The target is YghX, from Gammaproteobacteria.

Target sequence: MPFYGRQAPTADVAKIEAPLLLHFAELDTRINEGWPAYEAALKANNKVYEAYIYPGVNHGFHNDSTPRYDKSAADLAWQRTLKWFDKYLS

Starting binder sequence: SKYRYVAFIIPNKNGGVMFPFMAGKKGLSPEEKERLLKILAKIIELAFKYPDDPEVDEEIEELIKEANEILESN

Backbone model:
Amino acid sequence: MPFYGRQAPTADVAKIEAPLLLHFAELDTRINEGWPAYEAALKANNKVYEAYIYPGVNHGFHNDSTPRYDKSAADLAWQRTLKWFDKYLS
Amino acid sequence: SKYRYVAFIIPNKNGGVMFPFMAGKKGLSPEEKERLLKILAKIIELAFKYPDDPEVDEEIEELIKEANEILESN
Repeated sequence: MPFYGRQAPTADVAKIEAPLLLHFAELDTRINEGWPAYEAALKANNKVYEAYIYPGVNHGFHNDSTPRYDKSAADLAWQRTLKWFDKYLS
Repeated sequence: SKYRYVAFIIPNKNGGVMFPFMAGKKGLSPEEKERLLKILAKIIELAFKYPDDPEVDEEIEELIKEANEILESN
């Protein structure tokens, strides 16, 4: 049965058996607080992964629902997800 | 292929959410594959559009449940 839920903690990175694709949906403190240690654990355990950062784009406060939504970034993340599936599952 | 599934993370303020899927499983009908891809696209859209909304997070979890049911029914 597939699992869903929270990101595996850094201490559990060794248990990841799938190629991992990360999309950072906006600029936030994630890169400065947790990602460097997580990436080091991925590398130390020889995991297959790629990570992409999609900087927040201010579309104007009234661009009809979310101040930080960037549809171009979401579309790009989707295209990269499709390529990831093609690369590792077909 | 070497792998049975892929995983991806869409980080938010609270450390990201991992959505492990077993995509590419043999025996999926064309309709099941299309539905699975639509589910994944919706998850990405919702996560980017509403990164800190608990009601949206609940919708994402329901979509993950539907995807897992498709994968397990075959």

All structures and binding effects described here are computed, not measured.

## Step 1: Arg4 and Gly16

What happens on changing the binder's arginine 4 to tyrosine and glycine 16 to threonine? Arg4, in a loop, grazes target Leu89, while Gly16, in strand 2, grazes target Arg6 and Gln7.

Prediction: The pair is deleterious relative to the starting design. No reliable bound structure emerges to show which change is responsible.

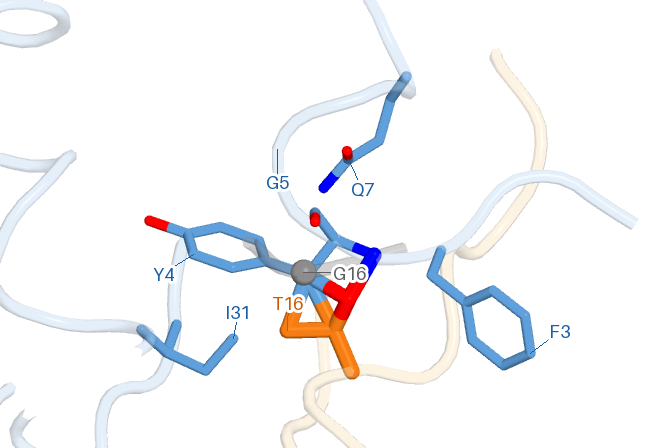
Glycine 16 to threonine near target Gly5 and Gln7, with the old side chain gray, the new one orange and target residues blue. Each close-up shows one of several predicted models, with close polar atoms joined by dashes; a bond that most other predictions lack is treated as absent in the text.

## Step 2: Arg4 and Phe48

What about arginine 4 to histidine with phenylalanine 48 to methionine? Arg4 has little contact, but Phe48, in helix 1, nestles among target His23, Ala25, Tyr54, Tyr69, Ala73, Ala74 and Ala77.

Prediction: The variant underperforms the starting design in silico, and its placement is uncertain. Flexible methionine may fill this pocket less well than a flat ring.

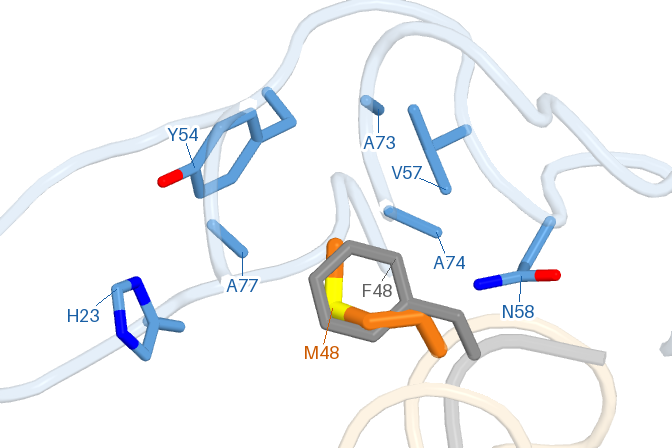
Phenylalanine 48 to methionine, with target His23, Tyr54 and Ala77.

## Step 3: Ala7 and Phe8

How do alanine 7 to isoleucine and phenylalanine 8 to leucine fare? In strand 1, Ala7 forms backbone hydrogen bonds with target Pro19 and Leu21, and Phe8 rests on that same leucine.

Prediction: The design binds better and becomes the best design so far. Ile7 keeps the backbone bonds and adds packing against target Ala18 and Leu20, while Leu8 touches target Leu21 and His23. Isoleucine favors strands and covers more nonpolar surface, which may help, though either change could account for the gain.

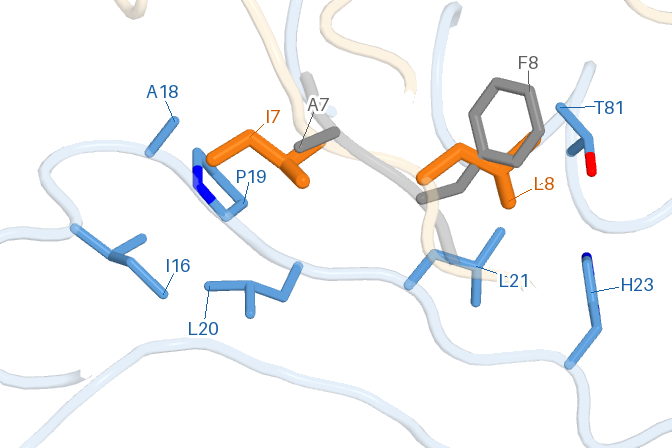
Alanine 7 to isoleucine and phenylalanine 8 to leucine, with target Ala18, Leu20, Leu21 and His23.

## Step 4: Leu8 and Asn68

With Ile7 and Leu8 carried forward, what follows from leucine 8 to histidine and asparagine 68 to arginine? Leu8 meets target Leu21 and His23, and Asn68, in helix 2, hydrogen-bonds to the backbone of target Tyr4.

Prediction: Binding is much weaker. His8 touches target Leu21 and Thr81, and Arg68 finds no lasting partner. A polar ring in a largely nonpolar site and the lost hydrogen bond are both plausible costs.

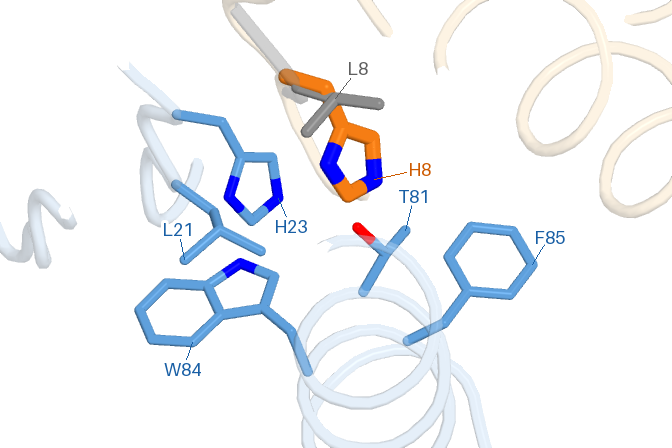
Leucine 8 to histidine, with target Leu21, His23 and Thr81.

## Step 5: Ile9 and Ile10

What do isoleucine 9 to phenylalanine and isoleucine 10 to alanine do in strand 1? Ile9 lies against target Gln7, Leu20 and Leu22, whereas Ile10 only brushes target His23.

Prediction: The variant binds worse. Phe9 keeps the strand's backbone bonds but trades target Leu20 for Phe24, and binder Asn68 loses its hydrogen bond. The ring may fit less well, or alanine may weaken the strand.

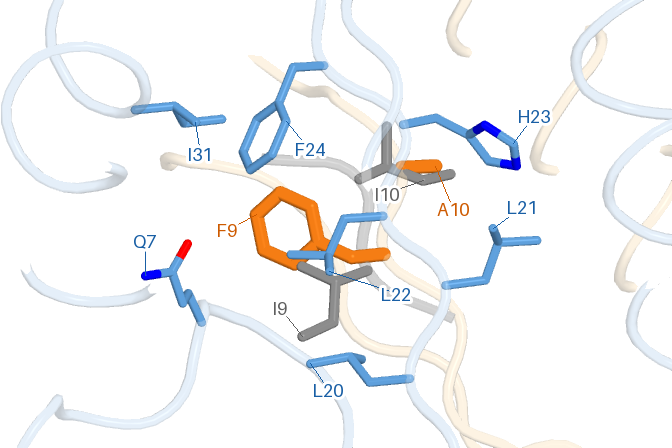
Isoleucine 9 to phenylalanine and isoleucine 10 to alanine, with target Leu20, Leu22 and Phe24.

## Step 6: Arg4 and Gly15

Suppose arginine 4 goes to valine and glycine 15 to histidine? These loop residues lightly touch target Leu89 and Gln7, respectively.

Prediction: The combination is deleterious. The binder shifts, placing Val4 against target Pro19, Trp84, Phe85 and Leu89, and His15 against target Arg6. Val4 appears to take over the site of binder Val6, and binder Tyr3 loses its packing, so the new contacts may merely displace better ones.

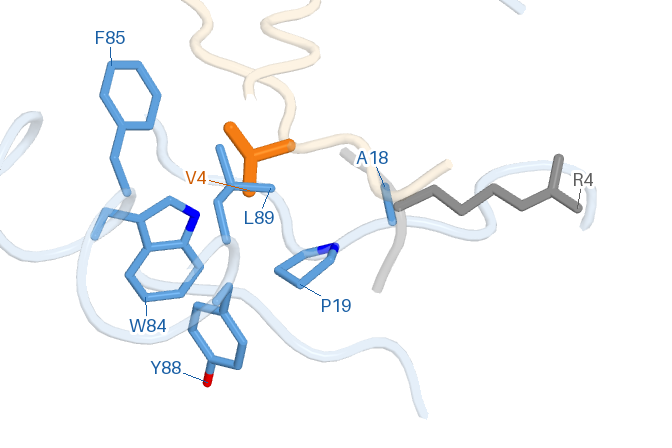
Arginine 4 to valine near target Pro19, Trp84 and Phe85, with the old binder laid onto the new pose.

## Step 7: Ser1 and Val6

What comes of serine 1 to tryptophan and valine 6 to threonine? Ser1 skims target Tyr88, while Val6, in strand 1, sits among target Pro19, Trp84, Phe85, Tyr88 and Leu89.

Prediction: The design binds far more weakly, with no dependable pose. Threonine has valine's shape but would bury a hydroxyl in an oily pocket, a likely penalty, although Trp1 may contribute.

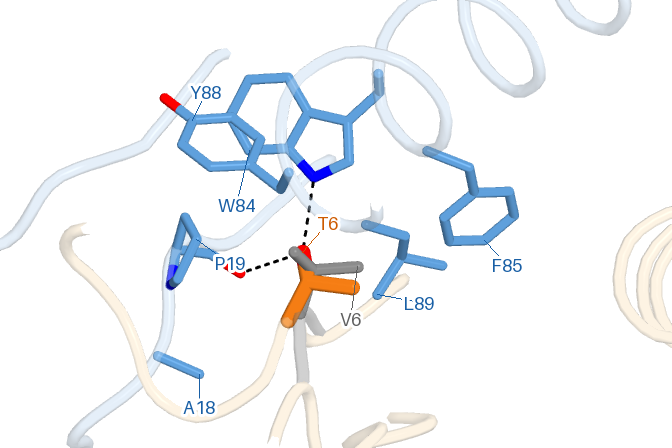
Valine 6 to threonine, with target Pro19, Trp84, Phe85 and Leu89.

## Step 8: Pro11 and Lys33

What is the effect of proline 11 to valine and lysine 33 to arginine? Pro11, in strand 1, leans on target Phe24, and Lys33, in helix 1, makes no consistent target contact.

Prediction: Binding is much stronger, making this the best design so far. Val11 retains the packing and forms backbone hydrogen bonds with target His23 and Ala25, while Arg33 just reaches target Leu89. Binder Tyr3 also gains backbone bonds to target Tyr88 and Ser90. Valine supplies the backbone NH that proline lacks, so longer strand pairing probably helps, though neither change is tested alone.

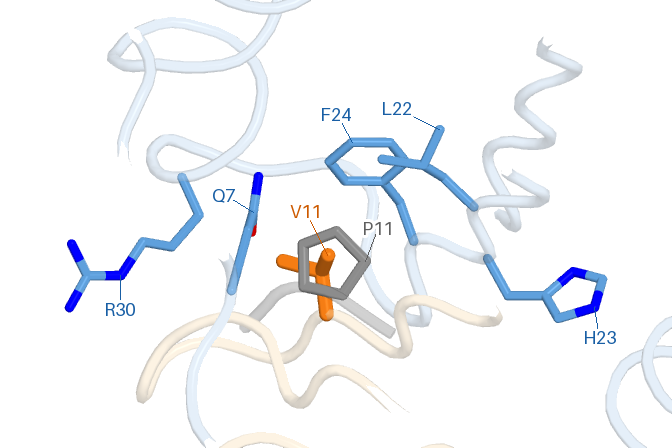
Proline 11 to valine, with target His23 and Phe24.

## Step 9: Ser1 and Leu40

With Val11 and Arg33 also retained, how do serine 1 to aspartate and leucine 40 to isoleucine perform? Ser1 grazes target Lys87 and Tyr88, and Leu40, in helix 1, contacts target Trp78.

Prediction: The variant underperforms in silico. Asp1 stays peripheral. Ile40 adds a contact with target Phe85 as binder Leu8 loses its own, perhaps an unfavorable exchange.

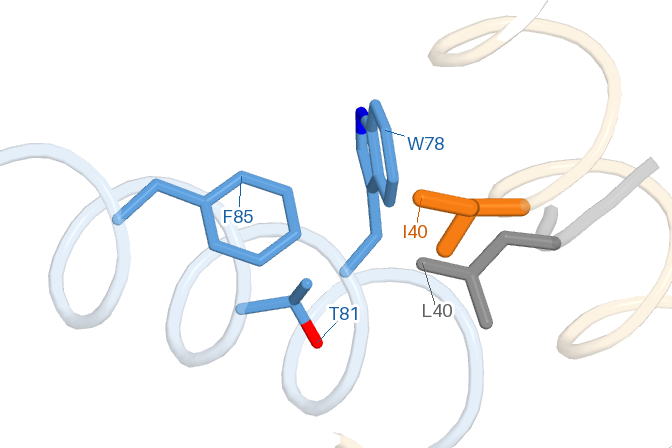
Leucine 40 to isoleucine, with target Trp78 and Phe85.

## Step 10: Leu8 and Lys49

What happens with leucine 8 to tyrosine and lysine 49 to methionine? Leu8 now sits against target Leu21, Thr81 and Phe85, and Lys49, in helix 1, lies along target Tyr69.

Prediction: The pair is strongly deleterious, and no trustworthy complex forms. As with histidine, a ring bearing polar atoms may suit position 8 poorly, but the effect of Met49 cannot be separated.

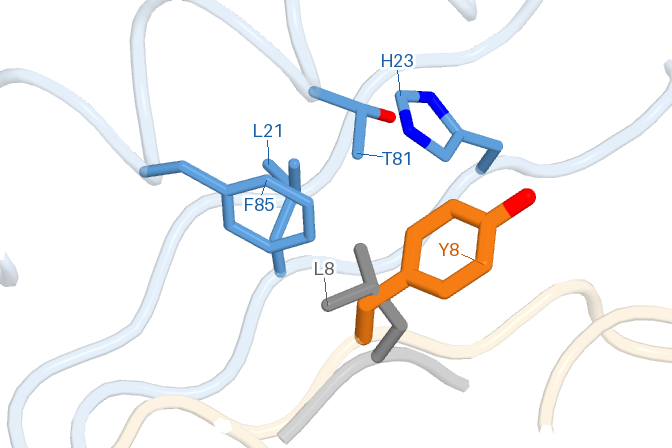
Leucine 8 to tyrosine, with target Leu21, Thr81 and Phe85.

## Step 11: Met18 and Leu37

How about methionine 18 to valine and leucine 37 to tyrosine? Met18, in strand 2, pairs its backbone with target Gly5, and Leu37, in helix 1, touches target Phe85.

Prediction: Binding is weaker. Val18 keeps the pairing, and Tyr37 spans target Trp78, Leu82 and Phe85. However, binder Leu8 loses target Phe85 and binder Gly16 loses its backbone bond to target Gln7, suggesting that the changes disturb both strands.

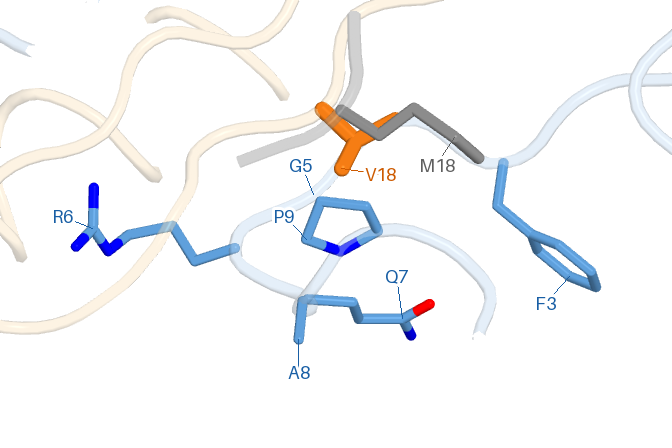
Methionine 18 to valine, with target Gly5 and Gln7.

## Step 12: Glu45 and Phe48

What results from glutamate 45 to isoleucine and phenylalanine 48 to tyrosine in helix 1? Glu45 brushes target Tyr69, and Phe48 fills the pocket around target His23, Tyr54 and Ala77.

Prediction: The design binds far worse and has no well-defined placement. The pocket may lack room or a partner for the added hydroxyl, though Ile45 could also matter.

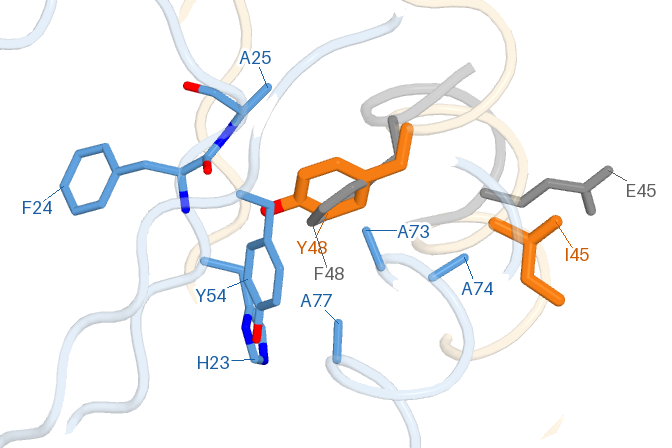
Phenylalanine 48 to tyrosine and glutamate 45 to isoleucine, with target His23, Tyr54 and Ala77.

## Step 13: Lys13 and Phe48

How does the binder respond to lysine 13 to glutamine and phenylalanine 48 to alanine? Lys13, in a loop, touches target Glu26 and forms a salt bridge with target Asp28. Phe48 occupies its pocket beside target Tyr54.

Prediction: Binding is far weaker, without a reliable pose. Glutamine removes the charge and alanine would leave the pocket largely empty, so either could be costly.

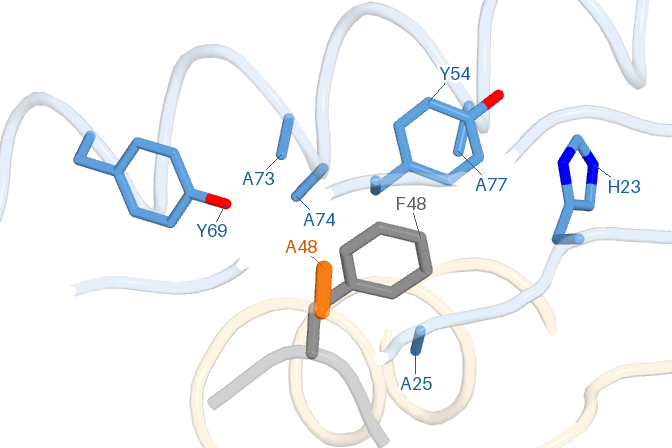
Phenylalanine 48 to alanine, with target His23, Tyr54 and Ala74.

## Step 14: Ile9 and Ala67

What do isoleucine 9 to asparagine and alanine 67 to leucine bring? Ile9 contacts target Gln7, Leu20 and Leu22, and Ala67, in helix 2, abuts target Tyr4.

Prediction: The variant underperforms by a wide margin in silico, and its bound structure is uncertain. Polar asparagine, like bulky phenylalanine, may be a poor match for the target leucines, and Leu67 may crowd target Tyr4.

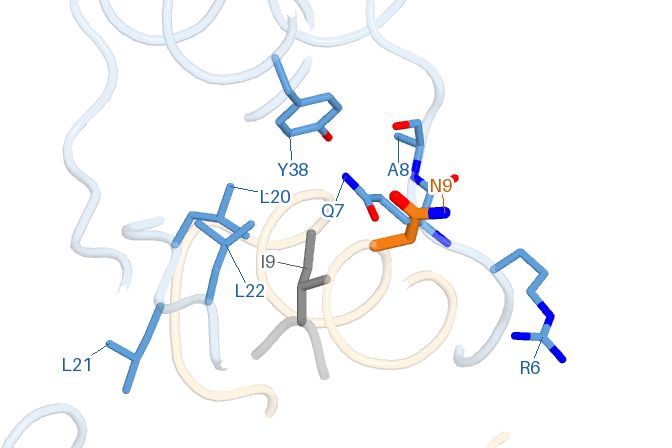
Isoleucine 9 to asparagine near target Gln7, Leu20 and Leu22, with the variant laid onto the earlier design's pose.

## Step 15: Pro20 and Ala67

What about proline 20 to glycine and alanine 67 to isoleucine? Pro20, in strand 2, sits against target Pro2, Phe3 and Tyr4, and Ala67 touches the same tyrosine.

Prediction: The design binds more weakly. Gly20 makes only faint contact, Ile67 meets target Phe3 instead of Tyr4, and binder Tyr3 loses its backbone bonds. Removing proline's ring and enlarging residue 67 probably loosen the hold on the target's N-terminal loop.

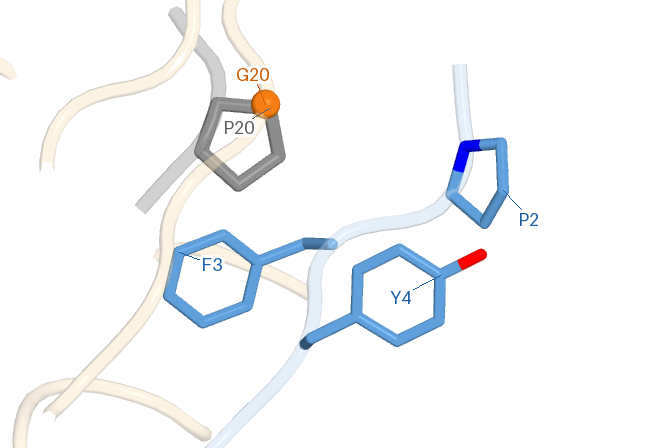
Proline 20 to glycine, with target Pro2, Phe3 and Tyr4.

## Step 16: Ser1 and Glu61

What follows from serine 1 to alanine and glutamate 61 to aspartate? Ser1 skims target Lys87 and Tyr88, and Glu61, in helix 2, forms a salt bridge with target Arg6.

Prediction: The pair is deleterious. Both positions keep their partners, and although binder Ala23 loses target Leu89, the contacts offer no clear explanation.

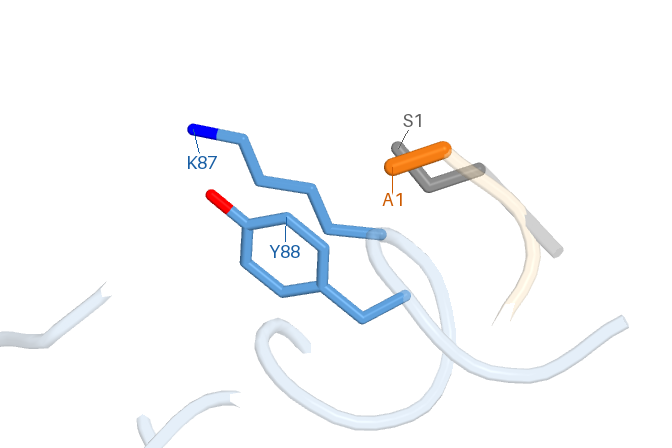
Serine 1 to alanine, with target Lys87 and Tyr88.

## What the predictions favor

The best design overall comes from step 8 and is predicted to bind far better than the start. It carries alanine 7 to isoleucine, phenylalanine 8 to leucine, proline 11 to valine and lysine 33 to arginine.

Final binder sequence: SKYRYVILIIVNKNGGVMFPFMAGKKGLSPEERERLLKILAKIIELAFKYPDDPEVDEEIEELIKEANEILESN

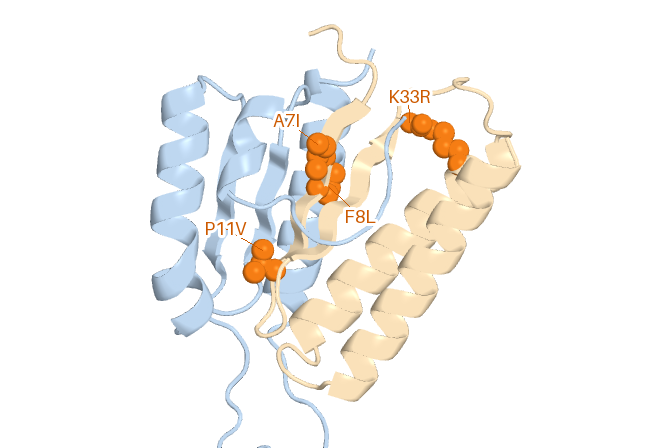
The final complex, with the target pale blue, the binder pale orange and side chains that differ from the start as orange spheres.

Since changes come in pairs, preferences at single positions are inferences. The predictions favor a binder strand whose backbone pairs with the target from Pro19 to Ala25, with branched, nonpolar side chains at Val6, Ile7, Leu8, Ile9 and Val11. They also favor binder Phe48 in the pocket by target Tyr54, and binder Pro20, a small Ala67 and a hydrogen-bonding Asn68 around target Tyr4. Binder Leu37 and Leu40 cover target Phe85 and Trp78, while binder Lys13 and Glu61 complement the charges of target Asp28 and Arg6.

The predictions argue against proline at binder position 11, polar groups at 6, 8 and 9, larger residues at 67, and replacing Phe48. They also disfavor extra contacts that come at the expense of existing strand packing and backbone bonds.